User: The target is phosphatase YbjI.

Target sequence: MREQDIRFVVASGNQYYQLISFFPEVANEIAFVAENGGWVVNAGDDVFNCQMPKDHFHAVIDFLQTLPEIEIIACGKRSAYTLNRYHDELKAVAAKYYHRLELVDDFNNLDDAILSLALTCPII

Starting minibinder: DYSDRLWVKLSPVRDANGKLKERILAVYSGGKNPVEVIVPASEDFSVELRRTDDATSLIFPLGKNVVTITVDKNGKVTKTLRERPSQ

The two are predicted to dock like this:
Amino acid sequence: MREQDIRFVVASGNQYYQLISFFPEVANEIAFVAENGGWVVNAGDDVFNCQMPKDHFHAVIDFLQTLPEIEIIACGKRSAYTLNRYHDELKAVAAKYYHRLELVDDFNNLDDAILSLALTCPII
Amino acid sequence: DYSDRLWVKLSPVRDANGKLKERILAVYSGGKNPVEVIVPASEDFSVELRRTDDATSLIFPLGKNVVTITVDKNGKVTKTLRERPSQ
């Protein structure tokens, strides 16, 4: 067999753009299951994503922001988003995990499809 | 004093028709494998955060149970289920 069709799938909780930065030479030839299954890209084709409905996203954000010491990263299709007012340590951690990260003043008017949320708070 | 934090990721899962099927709630501490709970789409998403001197707990209803995920000051994550009272 002179032509062999080899299929590789990279599955991760990581942002799609971070995954493709690790495999730049083959990113358009293999499949990625990013965001813990929230976004599937096959050979550069966006096959499937699990967008949160906008009203659901805003309801969850509004609730979470009533909790003390909660800091949120919204994980979108174009970028991850977190707030300018959050601790610099969060922004440093977020930049480590999210190849594309935008700092915004609120989550109300993001022009993006939100695939998941990450949040953190102190244990004690 | 930003250390010793828990991390939670909430990820929607859709069925083949694009309809929301469930959410995965994953709780991380200390870089270990997360403790995961599947929340069906039919459940209202609500969560209480409770803090004590030694731990932080996420408490939420799931069907007839109340799920508690606790992260203690050593980073140990435990999950407990308690059936809601009858009636």

All structures and binding effects here are computed predictions, not experimental measurements.

Relative to this parent sequence, is the L6M mutant predicted to be a tighter or a looser binder?

Expert: Looser, by prediction. L6 sits in the binder's first strand, where its backbone hydrogen-bonds to target T120 and C121 and it packs against C121. Methionine is also hydrophobic, but longer and more flexible, so leucine's branched shape may matter. The mutant has no reliable bound pose from which to read new contacts.

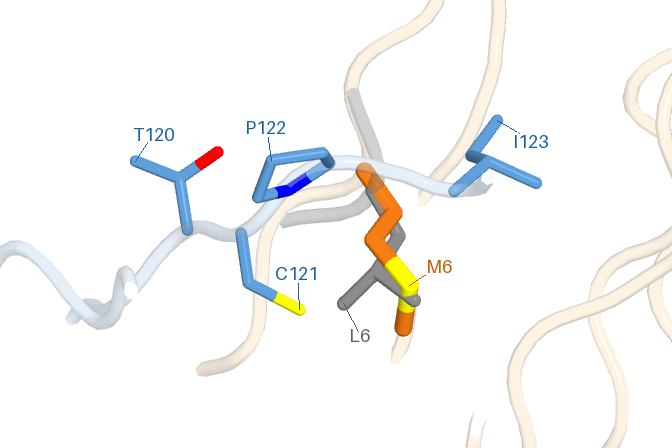
L6M overlaid on the parent's pose, with the old side chain gray, the new one orange and target T120, C121, P122 and I123 blue. Only one of the repeated predictions is pictured each time, with dashes for its possible hydrogen bonds; the discussion ignores those that don't recur across predictions.

User: Would the Y2L mutant outcompete the parent sequence for the target?

Expert: No, it is predicted to lose. Y2, in a loop at the binder's N-terminus, hydrogen-bonds to target E71 and rests against H87, E89 and L90. Where leucine would settle is uncertain, but it has neither the hydroxyl nor the broad ring, both of which probably suit this partly acidic, partly nonpolar patch.

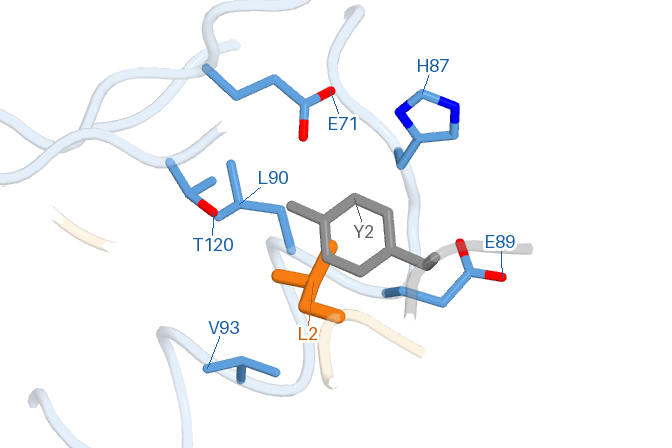
Y2L overlaid on the parent's pose, near target E71, H87, E89 and L90.

User: Does V8F reduce the binder's predicted affinity?

Expert: Yes, computed affinity seems to decrease. V8, in the binder's first strand, pairs backbone to backbone with target L119 and also packs against it. The mutant cannot be placed with confidence, though a phenyl ring may be too bulky to let the strands stay close.

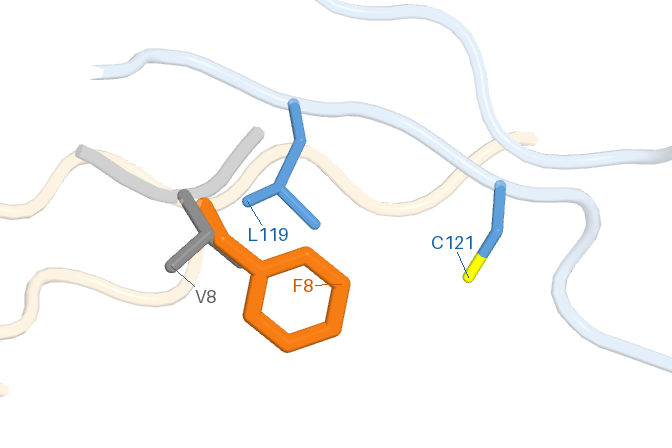
V8F beside target L119 and C121.

User: Is the V71L mutant expected to be a stronger or weaker binder than the parent sequence?

Expert: Weaker, in the prediction. V71, in the binder's sixth strand, makes a hydrophobic contact with target I123. Leucine adds a carbon and moves the branch outward, which could spoil that fit or suit the strand less well. Its own contacts remain unresolved.

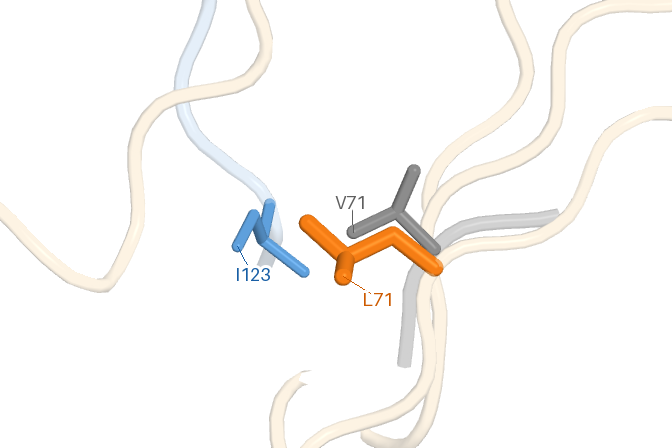
V71L overlaid on the parent's pose, next to target I123.

User: How would R5M change the binder's engagement with the target?

Expert: It is predicted to weaken engagement. R5, in the binder's first strand, forms a salt bridge with target E71, hydrogen-bonds to T120 and the E69 backbone, and lies against C121 and P122. No dependable pose emerges for the mutant. Methionine can mimic arginine's nonpolar stem but not its charged, hydrogen-donating tip, which is the likely loss.

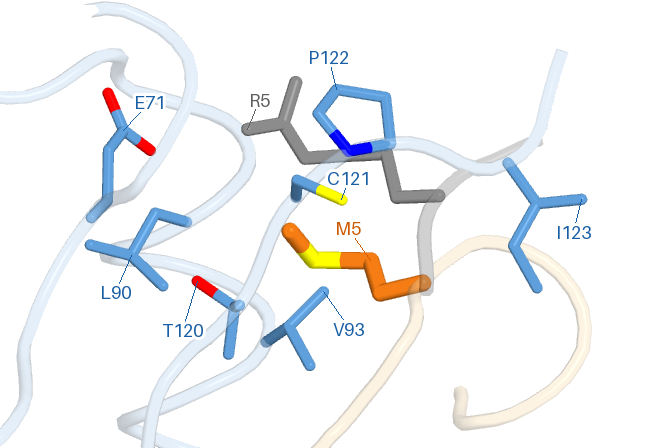
R5M among target residues including E71, T120, C121 and P122.

User: Is V47A modelled as tighter or looser than the parent sequence?

Expert: It is modelled as looser. V47, in a binder loop, leans on F63 in a target helix. Alanine's methyl group may be too short to cover that ring, although the mutant's placement is too uncertain to confirm this.

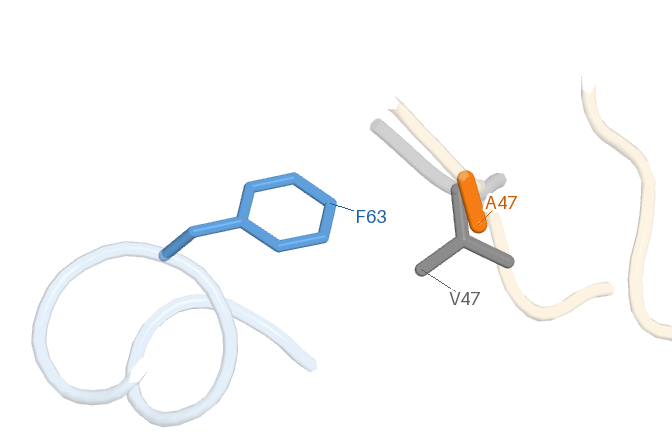
V47A overlaid on the parent's pose, beside target F63.

User: Would Y2G outcompete the parent sequence?

Expert: No, the prediction is that it would lose. Glycine removes the whole side chain that meets target E71, H87, E89 and L90, and no clear binding arrangement replaces the old one. As with leucine, the missing phenol ring is a plausible cause, and glycine may also make the binder's terminus floppier.

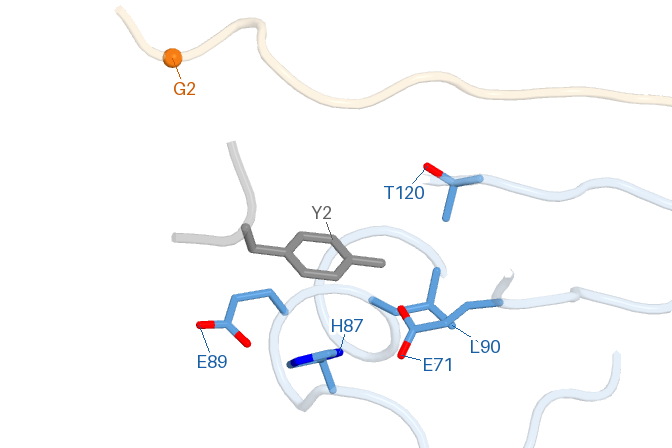
Y2G overlaid on the parent's pose, near target E71, H87, E89 and L90.

User: Does L6R lower the computed affinity?

Expert: Yes, predicted affinity seems to fall. The substitution puts a long, positively charged side chain where binder L6 meets target C121. The new contacts are unclear, but partly burying a charge against a largely nonpolar residue is probably costly.

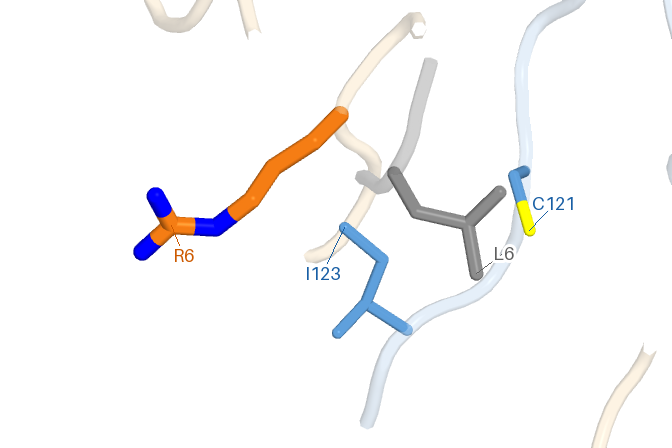
L6R beside target C121 and I123.

User: Is L6S predicted to bind more strongly or more weakly than the parent sequence?

Expert: More weakly, as computed. Serine could in principle keep the backbone hydrogen bonds to target T120 and C121, yet the mutant finds no convincing pose. This suggests that the pairing needs support from leucine's packing, which a small polar side chain cannot supply.

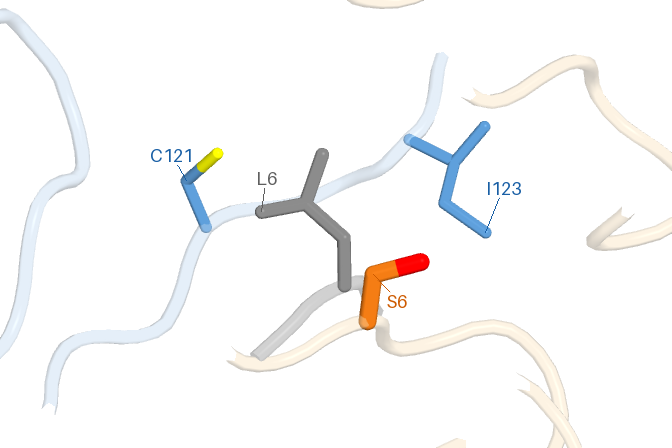
L6S overlaid on the parent's pose, beside target C121 and I123.

User: How would D53P change engagement with the target?

Expert: It weakens the modelled engagement. D53 lies in a binder loop and only grazes target I124, so that contact hardly explains the result, and the mutant's pose is uncertain. Proline restricts the backbone and removes its amide hydrogen, so it may distort the loop.

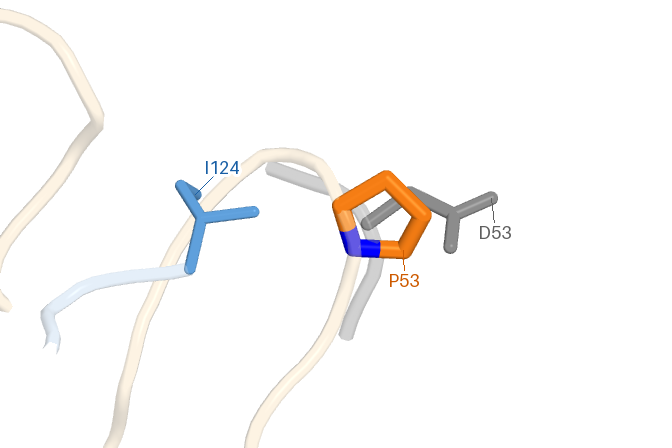
D53P overlaid on the parent's pose, near target I124.

User: Relative to the parent sequence, is D53Q expected to be tighter or looser?

Expert: Neither; predicted affinity roughly matches, and the parent sequence stays as it is. Glutamine brushes target I124 as lightly as aspartate does. The negative charge at binder position 53 therefore seems dispensable, which fits the idea that proline's problem lies in the backbone.

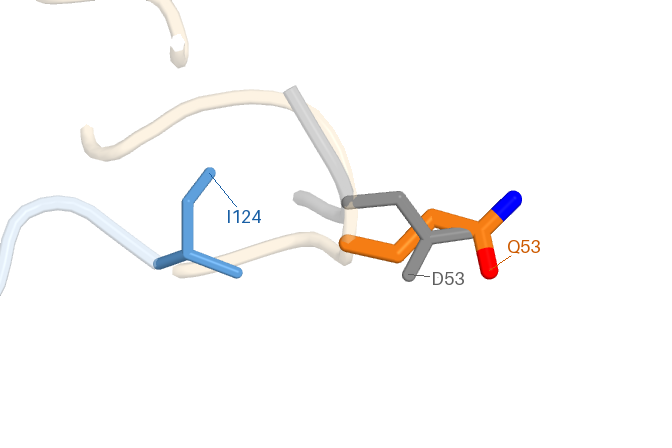
D53Q near target I124.

User: Would the L6T mutant outcompete the parent sequence?

Expert: No, it is expected to lose. Threonine generally suits strands, but it is shorter and more polar than the leucine that packs on target C121. With no trustworthy pose to inspect, the inference is that favoring a strand does not make up for losing leucine's fit.

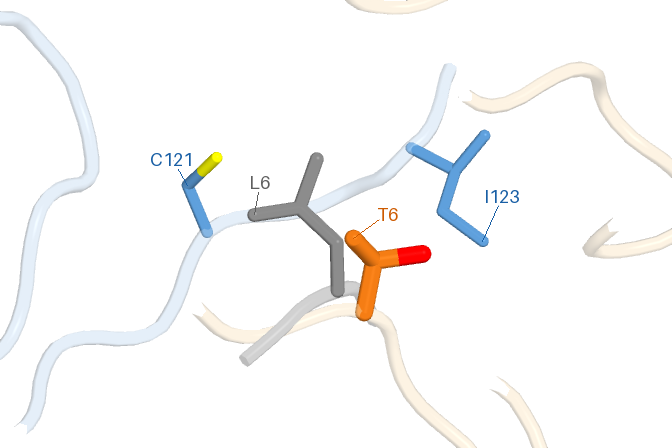
L6T overlaid on the parent's pose, beside target C121 and I123.

User: Does L6E reduce the binder's predicted affinity?

Expert: Yes, modelled affinity seems to drop. Glutamate brings a negative charge to the contact with target C121, and the bound arrangement is again unsettled. Both charges, small polar residues and even methionine all fare worse, so binder position 6 appears to need leucine's shape as well as its hydrophobicity.

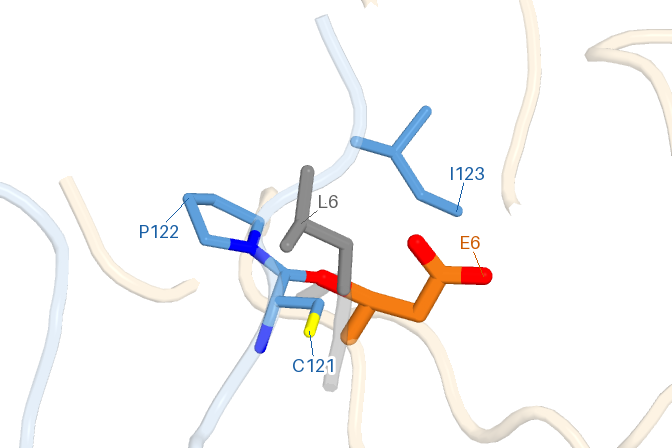
L6E beside target C121, P122 and I123.

User: Is the D4N mutant predicted to be a stronger or weaker binder than the parent sequence?

Expert: Much stronger, by prediction, and D4N is carried forward into the parent sequence. Binder D4, in the loop just before the first strand, makes a backbone-to-backbone hydrogen bond with target I123. N4 keeps that bond and also packs against I123. Elsewhere, binder L6 and R51 gain contact with target I123, and binder L49 with target I70. Asparagine is nearly the same size as aspartate but neutral, so it may lie more easily against a hydrophobic side chain and let its neighbors close in.

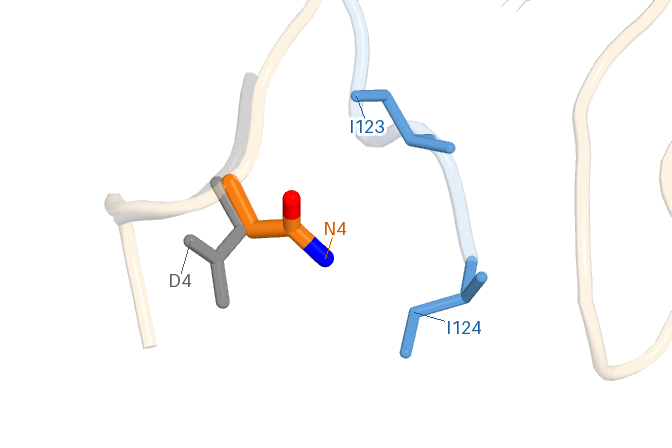
D4N beside target I123 and I124.

User: How would Y2H change this parent's engagement with the target?

Expert: It is predicted to weaken engagement greatly. Histidine offers a ring and can form hydrogen bonds, but it is smaller than tyrosine and may be unable to reach target E71 while covering H87, E89 and L90. The mutant cannot be positioned reliably. Together with leucine and glycine, it suggests that this site favors tyrosine's combination of ring and hydroxyl.

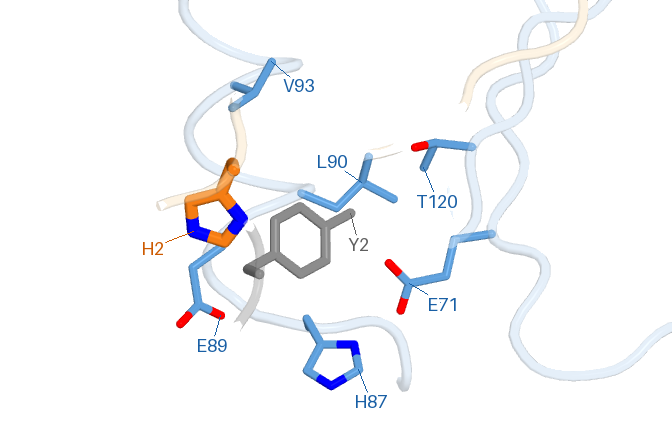
Y2H overlaid on the parent's pose, near target E71, H87, E89 and L90.

User: Is R51Y computed to be tighter or looser than the parent sequence?

Expert: Far looser, in the prediction. R51, in the binder's fourth strand, hydrogen-bonds to the backbone of target P122 and lies along I123 and I124. Tyrosine's contacts are undetermined, but its rigid ring probably cannot follow the path that lets flexible arginine pack and donate a hydrogen bond at once.

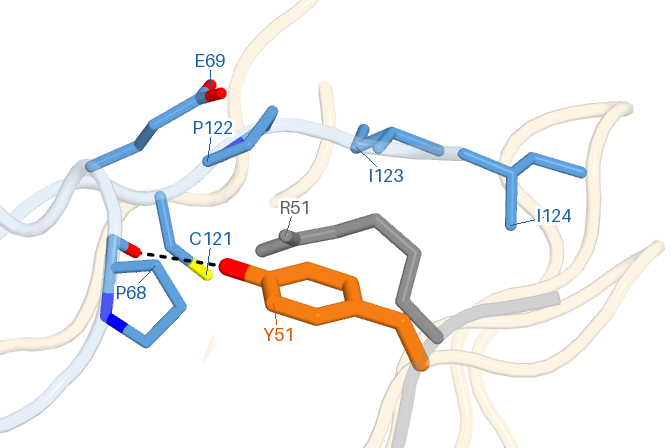
R51Y among target residues including E69, P122, I123 and I124.

User: Would the K21M mutant outcompete the parent sequence?

Expert: Yes, it is predicted to win by a wide margin, and K21M joins D4N in the parent sequence. Position 21 is in the binder's second strand, and neither lysine nor methionine makes a lasting contact with the target there.

The changes appear elsewhere. Binder R5 gains packing against target T120 and a hydrogen bond to its backbone, and binder L10 gains packing against target L119. Meanwhile, binder L6, P12 and R14 lose their packing against target I123, L115 and C50, respectively. Methionine might alter how the binder's own strands sit together, but the contacts do not clearly explain so large a gain.

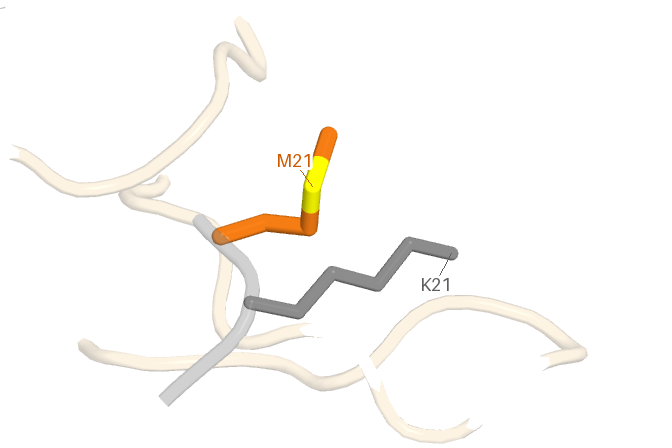
K21M, with no target residue close enough to be drawn.

User: Which design comes out best overall?

Expert: The D4N/K21M mutant, which is predicted to bind far better than the starting minibinder and has a confidently modelled interface.

Its sequence: DYSNRLWVKLSPVRDANGKLMERILAVYSGGKNPVEVIVPASEDFSVELRRTDDATSLIFPLGKNVVTITVDKNGKVTKTLRERPSQ

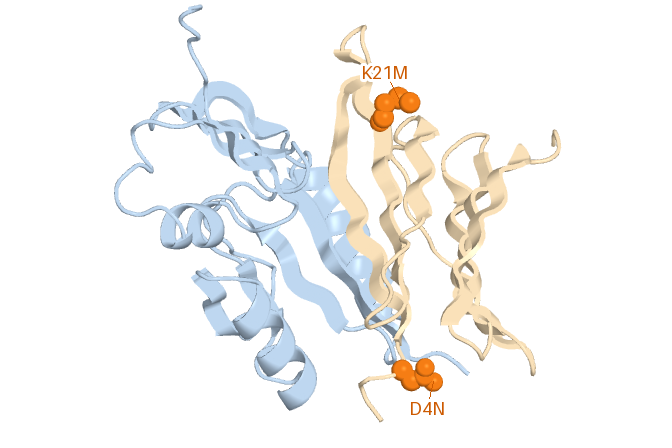
The whole final complex, with the target pale blue, the binder pale orange and the D4N/K21M side chains as orange spheres.

User: What does this target want from a binder?

Expert: The predictions favor a binder strand that pairs with the target's L117 to C121 strand, through the backbones of binder L6, V8 and L10. Close fit seems to matter as much as hydrophobicity: leucine is preferred at position 6 over every replacement tried, and valine at position 8 over phenylalanine.

Around that strand, they favor side chains that both pack and hydrogen-bond. Binder Y2 reaches target E71 while resting on H87, E89 and L90. Binder R5 bonds to target E69 and T120, and in the final design binder R51 forms a salt bridge with target E69 and bonds to the P122 backbone. Binder W7 against target L90 and V93, binder F45 against target V60, F63 and L64, and binder K9 paired with target E35 also belong to the modelled interface, though no mutant tests them.

Beside target I123, the predictions prefer neutral asparagine to aspartate at binder position 4, and valine to leucine at position 71. Against target F63, they prefer valine to alanine at binder position 47. Methionine is favored over lysine at binder position 21, apparently for indirect reasons.

They argue against charged or polar side chains at binder position 6, extra bulk at 8 and 71, trimming 47, and giving up the tyrosine at 2 or the arginines at 5 and 51. Binder position 53 tolerates glutamine, but the predictions favor keeping proline out of that spot.